# Designing a nanobody against glycine cleavage system H protein

An acidic protein surface poses an awkward problem. Its carboxylates are comfortable in water, and a binder that covers them has to make up for the water it displaces while also fitting the hydrophobic side chains and exposed backbone in between. Our target, the lipoyl-binding domain of glycine cleavage system H protein from Gloeobacter violaceus, presents just such a mixture.

The target sequence: TVVVGVTSYAVDQLGDIVFVSLPEEGDRINRGDSFGSIESVKAVEELYAPLSGTVLSVNTVAVEDPALIGSDPYGDGWLIKVR

The starting nanobody: EVQLVESGGGVVQPGGSLRLSCAASGFTLSDYSVYWYRQAAGIERELIATITLRGRTIYVDSVKGRFTISRDNSENTMYLQMNSLRAEDTGLYYCARRSYYRRGKDYWGQGTLVTVSS

Backbone model:
């Protein structure tokens, strides 16, 4: 199981995060393709898959409170888990 | 049927105030993060403010201290209080409920026009 999120560098470039659009449990993602998008007060950016696999789960806490992605990108601010 | 209807736009002098309303039907407003966007002529739609599902408010820098987003759950309505209005605030203001899922549907209102001019 692989946990996918954003880097602290990406968070610094984005600023305050207000919205994410993510795949659903069971969706297939392919390395190099967009799997979702992220919107901040500064920009909208595509989220690109670092590997291919099937989405096992989506972080609903981050969806409900996207600021978590910016404040804890390597911890509780994860986005999806992939097999 | 999910609907969002904006109202409260109008013509106002610089320095004036307006309060926009976004009446929601077909869903409970407090169960979702909801957003205000604006679009000036010749410019892409831009985020202004949001109130998240958990009640956190977030504003773009150009409106901080001047605009206040709020919601009234008993009326299922979101508001945008706009103070100290400037000419650059002129535009069509939309409220939106956006899907957290890539294949889901976003819902937008028709917009309410705000014109700030002498």
């Amino acid at each position: 199981t692989v946990v996918v999120g954003v880097t602290s560098y990406a968070v610094d470039q984005l600023g305050d995060i207000v919205f994410v659009s993510l795949p659903e449990e069971g969706d297939r993602i392919n390395r190099g393709d967009s799997f979702g998008s992220i919107e901040s007060v500064k920009a909208v950016e595509e989220l690109y898959a670092p590997l291919s696999g099937t989405v096992l789960s989506v972080n609903t806490v981050a969806v409900e409170d996207p600021a978590l992605i910016g404040s804890d990108p390597y911890g509780d601010g994860w986005l999806i888990k992939v097999r | 049927e999910v609907q969002l209807v904006e109202s409260g736009g109008g013509v106002v002098q610089p320095g004036g105030s307006l309060r926009l309303s976004c009446a929601a039907s077909g869903f409970t407003l407090s169960d979702y993060s909801v957003y205000w966007y604006r679009q000036a002529a010749g410019i892409e739609r831009e985020l202004i403010a949001t109130i998240t599902l958990r009640g956190r408010t977030i504003y773009v820098d150009s409106v901080k201290g001047r605009f206040t987003i709020s919601r009234d759950n008993s009326e299922n309505t979101m508001y945008l209080q706009m103070n100290s209005l400037r000419a650059e605030d002129t535009g069509l203001y939309y409220c939106a409920r956006r899907s957290y899922y890539r294949r889901g549907k976003d819902y937008w209102g028709q917009g309410t026009l705000v014109t700030v001019s002498s």

Residues are numbered sequentially along each chain, without an antibody numbering scheme. All structures and binding effects here are computed predictions, not experimental measurements.

At the start, the binder's CDR1, CDR2 and framework surround target V18. CDR2 also reaches target E64 and D65, while CDR3 runs along the backbone of target L22 toward E24 and D27. Each candidate is made from the best design so far.

## Around target V18 and F19

With S99V installed in CDR3, the nanobody is predicted to be an inferior binder. Serine only grazes target F19, V20 and S21, and valine grazes F19 alone. Elsewhere, CDR2 gains contacts with target E64 and D65, but binder R54 loses its salt bridge to E64 and binder R102 leaves target G36. The branched side chain may shift the loop while adding little of its own. S99 stays.

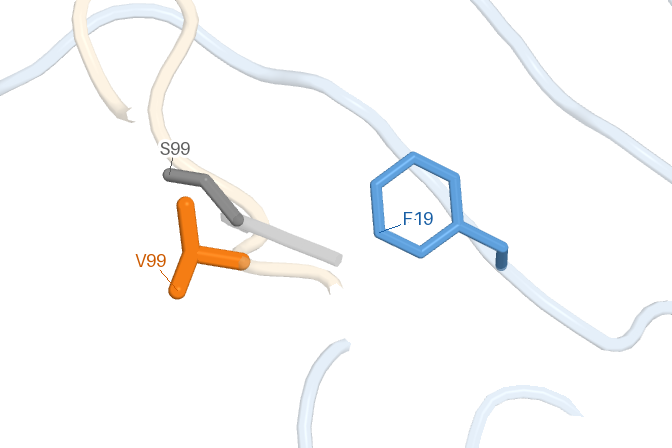
S99V beside target F19, with the old side chain in gray, the new one in orange and the target in blue. The close-ups each come from a single predicted structure, whose polar contacts are dashed; some don't hold up in repeat predictions, and the text doesn't count them.

Against the target, Y35W in CDR1 plus R54N in CDR2 makes for a worse binder in the model. Tryptophan keeps the hydrogen bond to target V18's backbone and the contact with F19, but no longer nestles against V18. Asparagine trades a salt bridge with target E64 for a hydrogen bond to D65. Either edit could be responsible, and neither is kept.

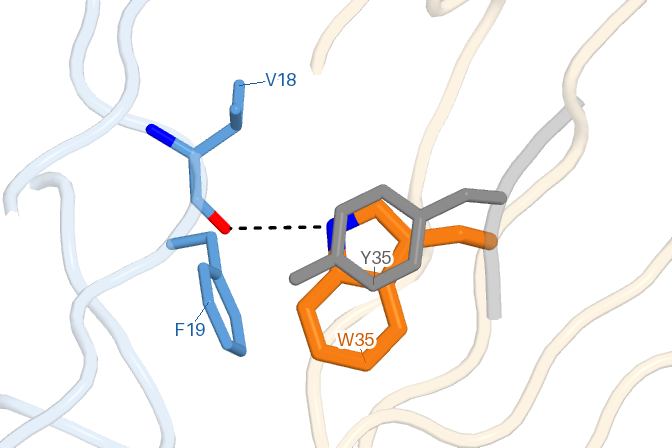
Y35W with target V18 and F19.

## The acidic patches at target E24 and E64

Following Y101R and G104R in CDR3, the complex is predicted to be more stable. R101 lies against target E24 as the tyrosine did, while R104 forms a salt bridge to E24 where glycine had no lasting contact. Binder Y100 also reaches target V58, and binder R102 gains a hydrogen bond to target F35's backbone. Added positive charge plausibly suits this acidic patch, though the credit cannot be divided. Both edits carry forward.

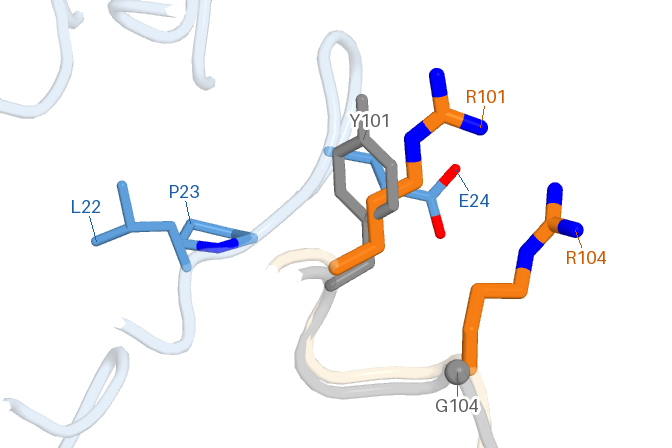
Y101R and G104R with target L22, P23 and E24.

With R54V in CDR2, the nanobody is expected to prove slightly superior. Arginine's salt bridge to target E64 goes, and valine rests against both E64 and D65. An exposed salt bridge often earns little in competition with water, so a compact side chain may serve at least as well. V54 joins the best design so far.

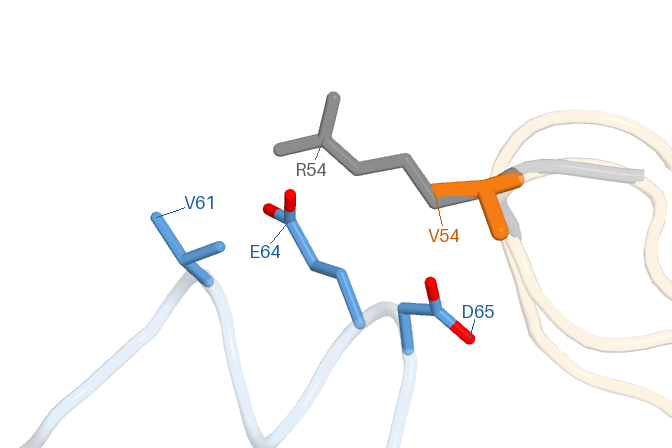
R54V with target V61, E64 and D65.

## Along the target's strands

Pairing I58H in CDR2 with R98N in CDR3 makes for a far worse predicted binder. Beforehand, I58 covers target V18, while R98 lies against target F19 and forms a salt bridge with E39. The edited nanobody cannot be placed reliably on the target, so its contacts are unknown. Losing hydrophobic cover and a charge pair together is a plausible cause, and both edits are dropped.

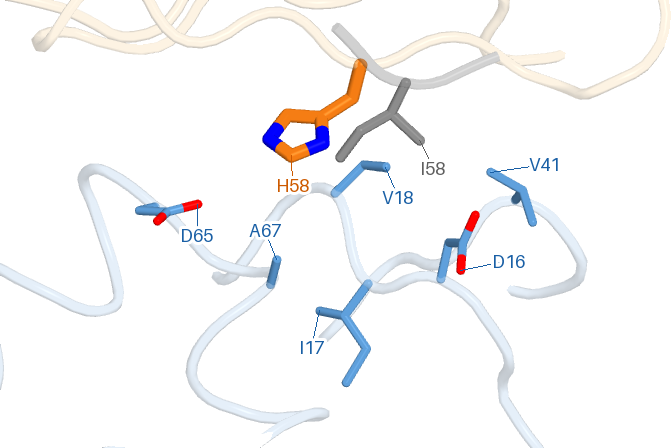
I58H with target D16, I17, V18, V41, D65 and A67.

After Y100R and R102V in CDR3, the modelled complex is less stable. Both positions keep their backbone hydrogen bonds with target L22. However, R100 touches target V63 without reaching V58, and V102 settles against target S21, L22 and P23, giving up arginine's hydrogen bonds to S34 and F35. Backbone pairing alone seems not to make up for these side chains, and the candidate is set aside.

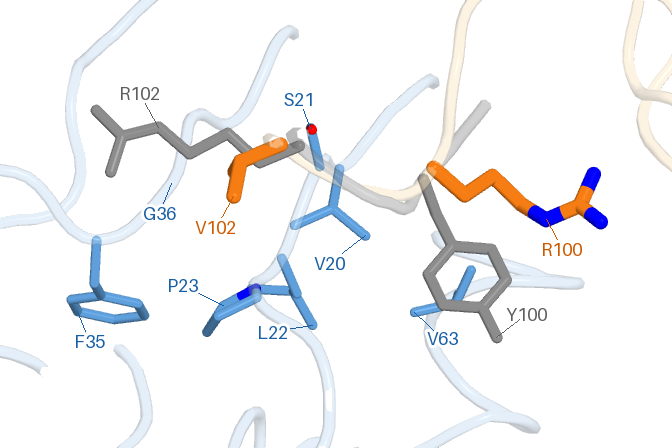
Y100R and R102V with target residues including L22, F35, G36 and V63.

## CDR2 and neighbouring CDR1

With L53V installed in CDR2, the binder is predicted to be slightly superior. Valine retains leucine's contact with target E64 and adds a backbone-to-backbone hydrogen bond with it. The shorter side chain may let the main chains approach more closely. V53 is kept.

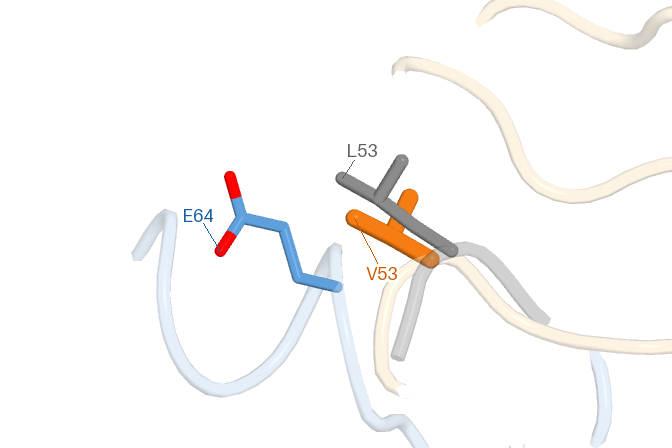
L53V with target E64.

V34M in CDR1 makes for an essentially unchanged binder in the model. Neither side chain has a persistent contact with the target. Farther away, binder R102 gains a salt bridge to target E46, while framework Y37 and L47 lose contact with target E39 and V41, respectively. These shifts may offset each other. V34 stays.

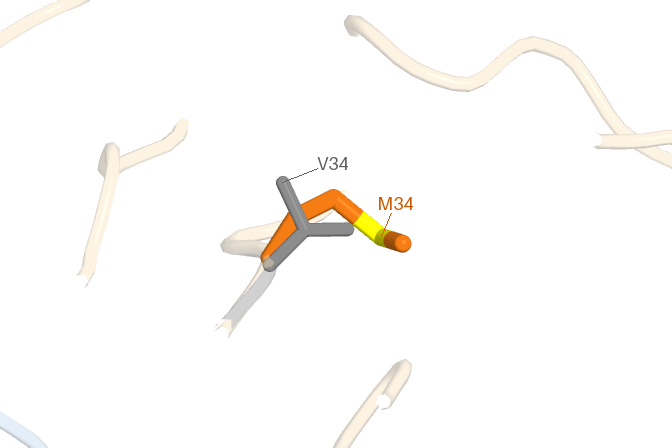
V34M, with no target residue near enough to draw.

## Loop contacts with the acidic patches

Following R101Y and R103N in CDR3, the complex is predicted to be less stable. Tyrosine keeps the contact with target E24 and adds V58. Asparagine replaces salt bridges to target E24 and D27 with a hydrogen bond to D27, and some contacts with target V18, E39 and V41 also lapse. Removing positive charge here is a likely cost, though neither edit is tested alone. Both are discarded.

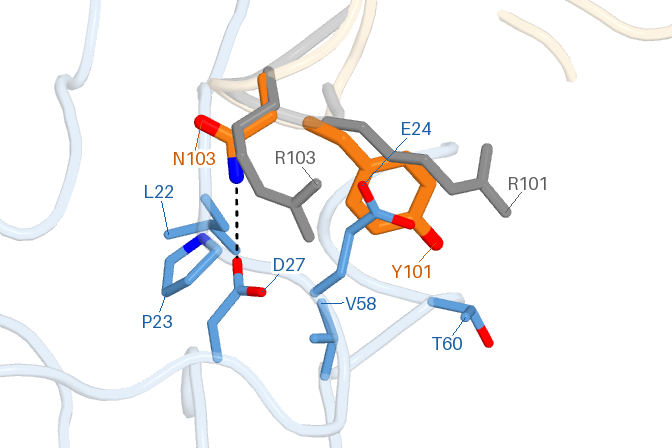
R101Y and R103N with target residues including E24, D27 and V58.

With V53S in CDR2, the nanobody is expected to be slightly inferior. Serine only brushes target E64, losing both valine's snug contact and its backbone hydrogen bond. Smallness alone is apparently not enough, and some nonpolar bulk may help seat the backbone. V53 remains.

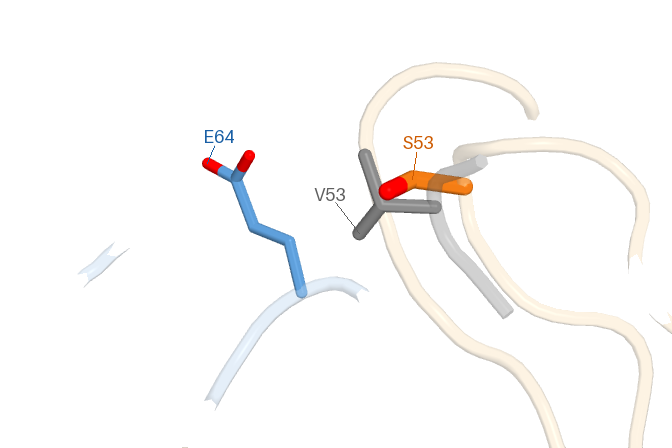
V53S with target E64.

## Side chains that meet the target's backbone

On its own, R102V in CDR3 makes for a slightly worse predicted binder. Valine preserves the backbone pairing with target L22 and leans on that residue. It lacks arginine's hydrogen bonds to target S34 and the F35 backbone, as well as its packing against F35 and G36, which suggests that a long side chain with a polar tip is useful here. R102 stays.

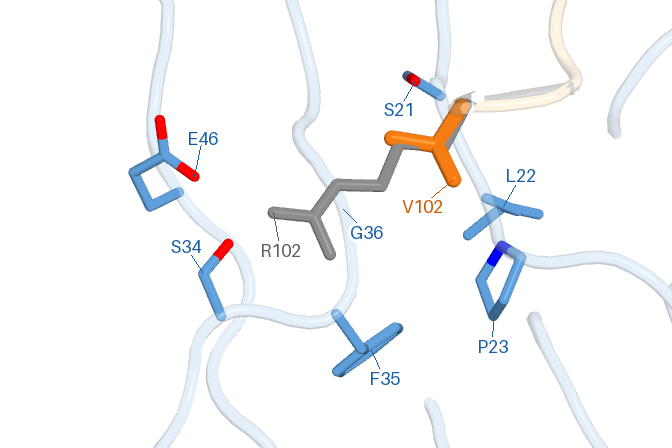
R102V with target residues including L22, S34, F35 and G36.

Following Y35F in CDR1, the modelled complex is about equally stable. Phenylalanine still covers target V18 and F19, but has no hydroxyl to bond with V18's backbone. Framework contacts with target E39 and V41 also drop away. The ring appears to matter more than the hydroxyl, but with nothing gained, Y35 is retained.

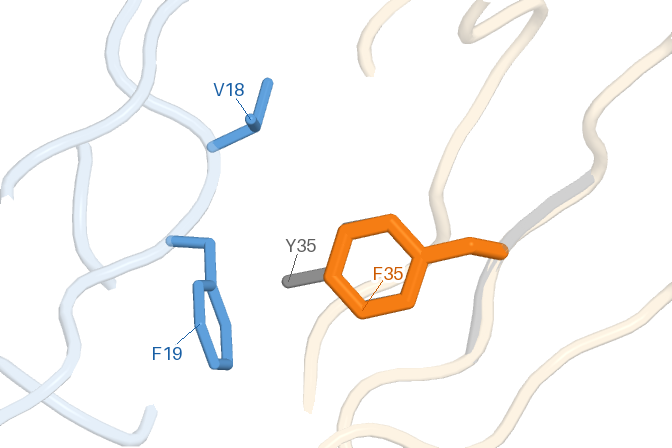
Y35F with target V18 and F19.

## CDR3 on either side of target L22

With Y100I installed, the nanobody is predicted to prove an inferior binder. Tyrosine spans target V58 and V63, whereas isoleucine reaches only V63, although the backbone bond to target L22 survives. Binder R101 picks up target V58 and a salt bridge to E25, apparently without replacing what the ring provides. The edit is dropped.

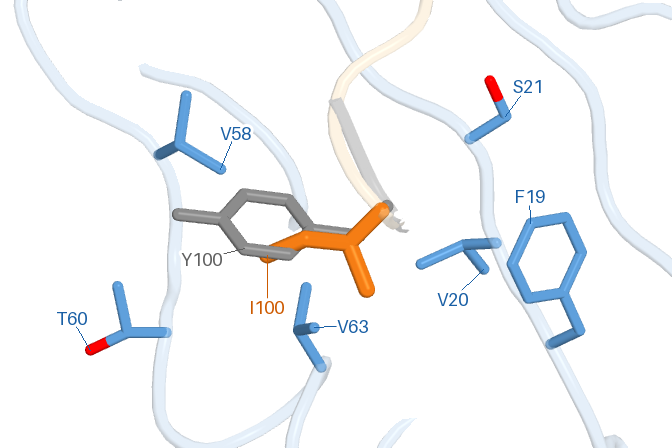
Y100I with target residues including V58, T60 and V63.

Against the target, Y100V makes for a worse binder in the model. Valine likewise holds target L22's backbone and touches V63, leaving target V58 to binder R101. Binder R102 also loses its hydrogen bond to target F35. Hydrophobicity seems insufficient without the ring's broad reach, so Y100 stays.

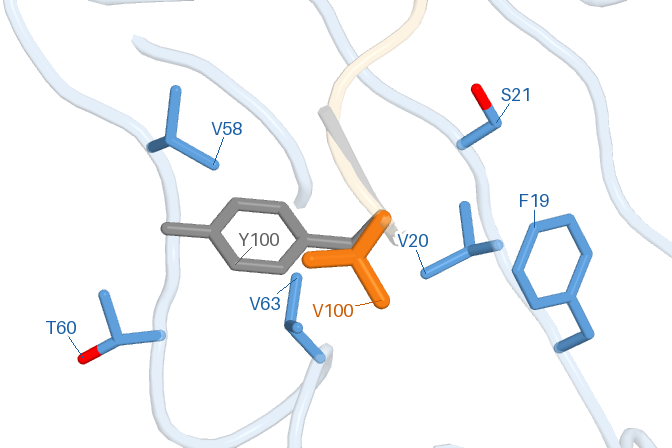
Y100V with target residues including V58, T60 and V63.

After V54R in CDR2 and R102I in CDR3, the complex is expected to be less stable. R54 regains its salt bridge to target E64 but gives up D65, undoing an earlier slight gain. I102 sits against target L22 and P23 instead of extending to S34, F35 and G36. Both edits may contribute, and neither carries forward.

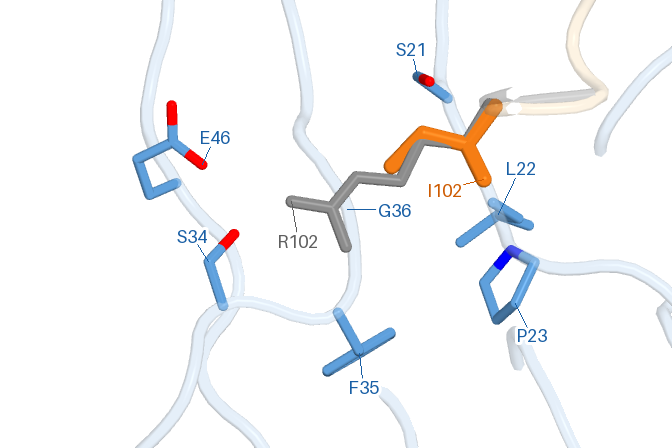
R102I with target residues including L22, P23, S34 and F35.

With R102F in place, the binder is predicted to be inferior. Phenylalanine does reach target S34, F35 and G36, but its ring cannot donate arginine's hydrogen bonds. Binder Y100 also loses target V58, and binder R103 loses its salt bridge to target D27. Filling the space seems a poor substitute for polar interactions, and R102 remains.

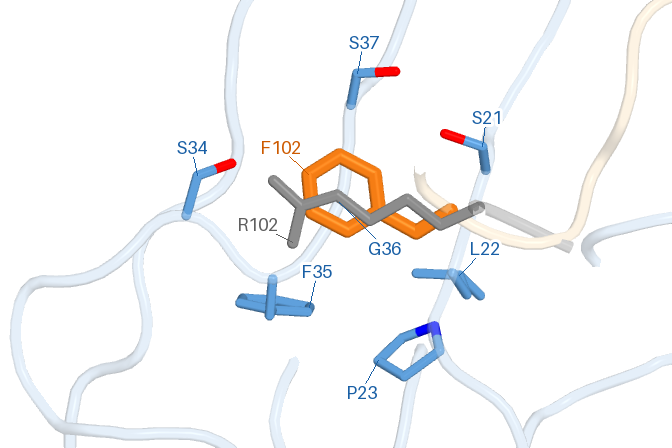
R102F with target residues including L22, S34, F35 and G36.

## Around target V63 and E64

Together, L29F and S33V in CDR1 make for a slightly better predicted binder. Serine only skims target V63 and E64, while valine sits against E64. Binder T52 gains contact with target D65, though binder Y37 loses its hydrogen bond to target E39. Position 29 has no sustained target contact before or after, but could influence the loop's shape, so the gain belongs to the pair. Both enter the best design so far.

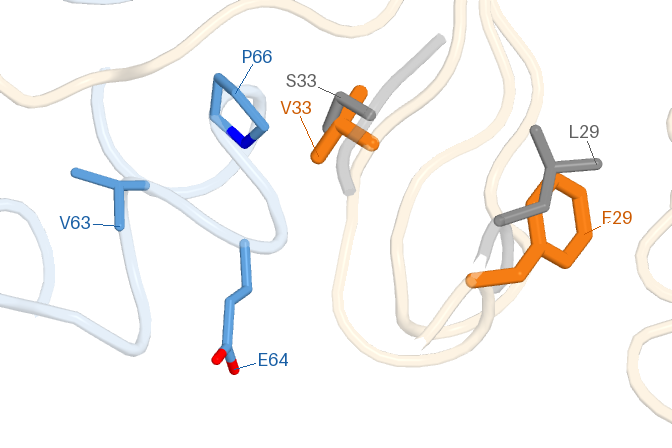
L29F and S33V with target V63, E64 and P66.

Following Y100V and R102H in CDR3, the complex is predicted to be far less stable. The backbone bonds to target L22 persist, but V100 keeps target V63 without V58, and H102 touches target P23 in place of S34, F35 and G36. Binder R103 loses its salt bridge to target E24 as binder R101 gains one. Shortening both side chains probably leaves the loop poorly supported, and the edits are rejected.

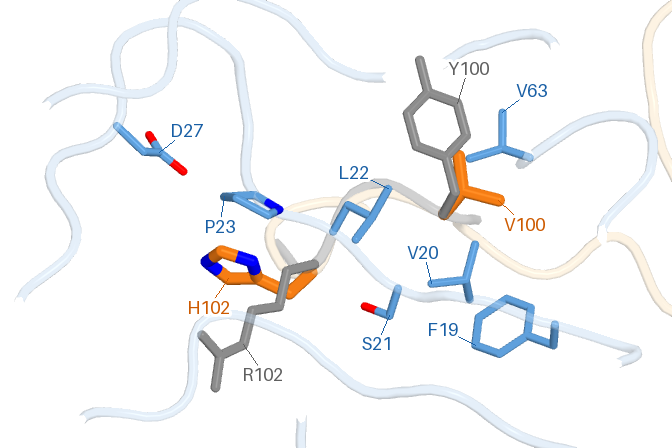
Y100V and R102H with target residues including L22, P23 and V63.

## The whole interface

The best design overall carries L29F, S33V, L53V, R54V, Y101R and G104R. It is predicted to be a far better binder than the starting nanobody, and its interface is modelled with confidence.

Its sequence: EVQLVESGGGVVQPGGSLRLSCAASGFTFSDYVVYWYRQAAGIERELIATITVVGRTIYVDSVKGRFTISRDNSENTMYLQMNSLRAEDTGLYYCARRSYRRRRKDYWGQGTLVTVSS

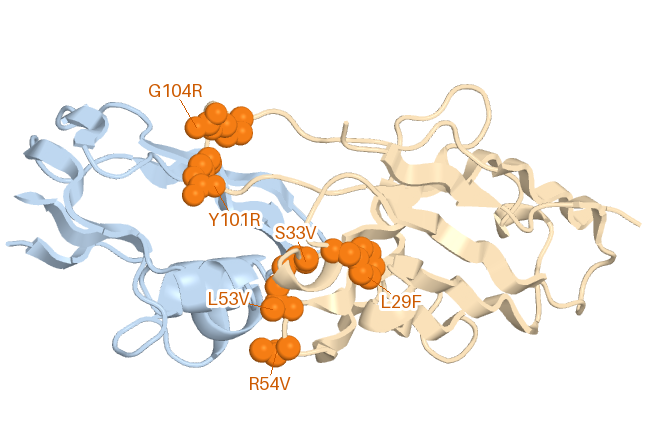
The final complex, with the target in pale blue, the binder in pale orange and side chains that differ from the start as orange spheres.

The predictions favor a CDR3 that pairs with the backbone of target L22 and supports that pairing with large side chains. Binder Y100 spans target V58 and V63, while binder R102 hydrogen-bonds to target S34 and F35. Every candidate that replaces either fares worse, by margins from slight to large. Arginines at binder positions 101, 103 and 104 are favored as a group beside target E24 and D27.

The acidic patch at target E64 and D65 has different preferences. Binder R56 keeps its salt bridge to D65, but compact valines at binder positions 53 and 54 each bring a slight predicted gain, as does V33 together with F29. Around target V18 and F19, the predictions favor keeping tyrosine or phenylalanine at binder position 35, along with binder I58 and R98, whose joint replacement is very costly.

The changes to avoid are those that strip positive charge from CDR3, shorten binder positions 100 or 102, or put a tiny polar side chain at position 53. On this target, a nearby carboxylate does not always call for an arginine, and the predictions favor charge at some positions and a close fit at others.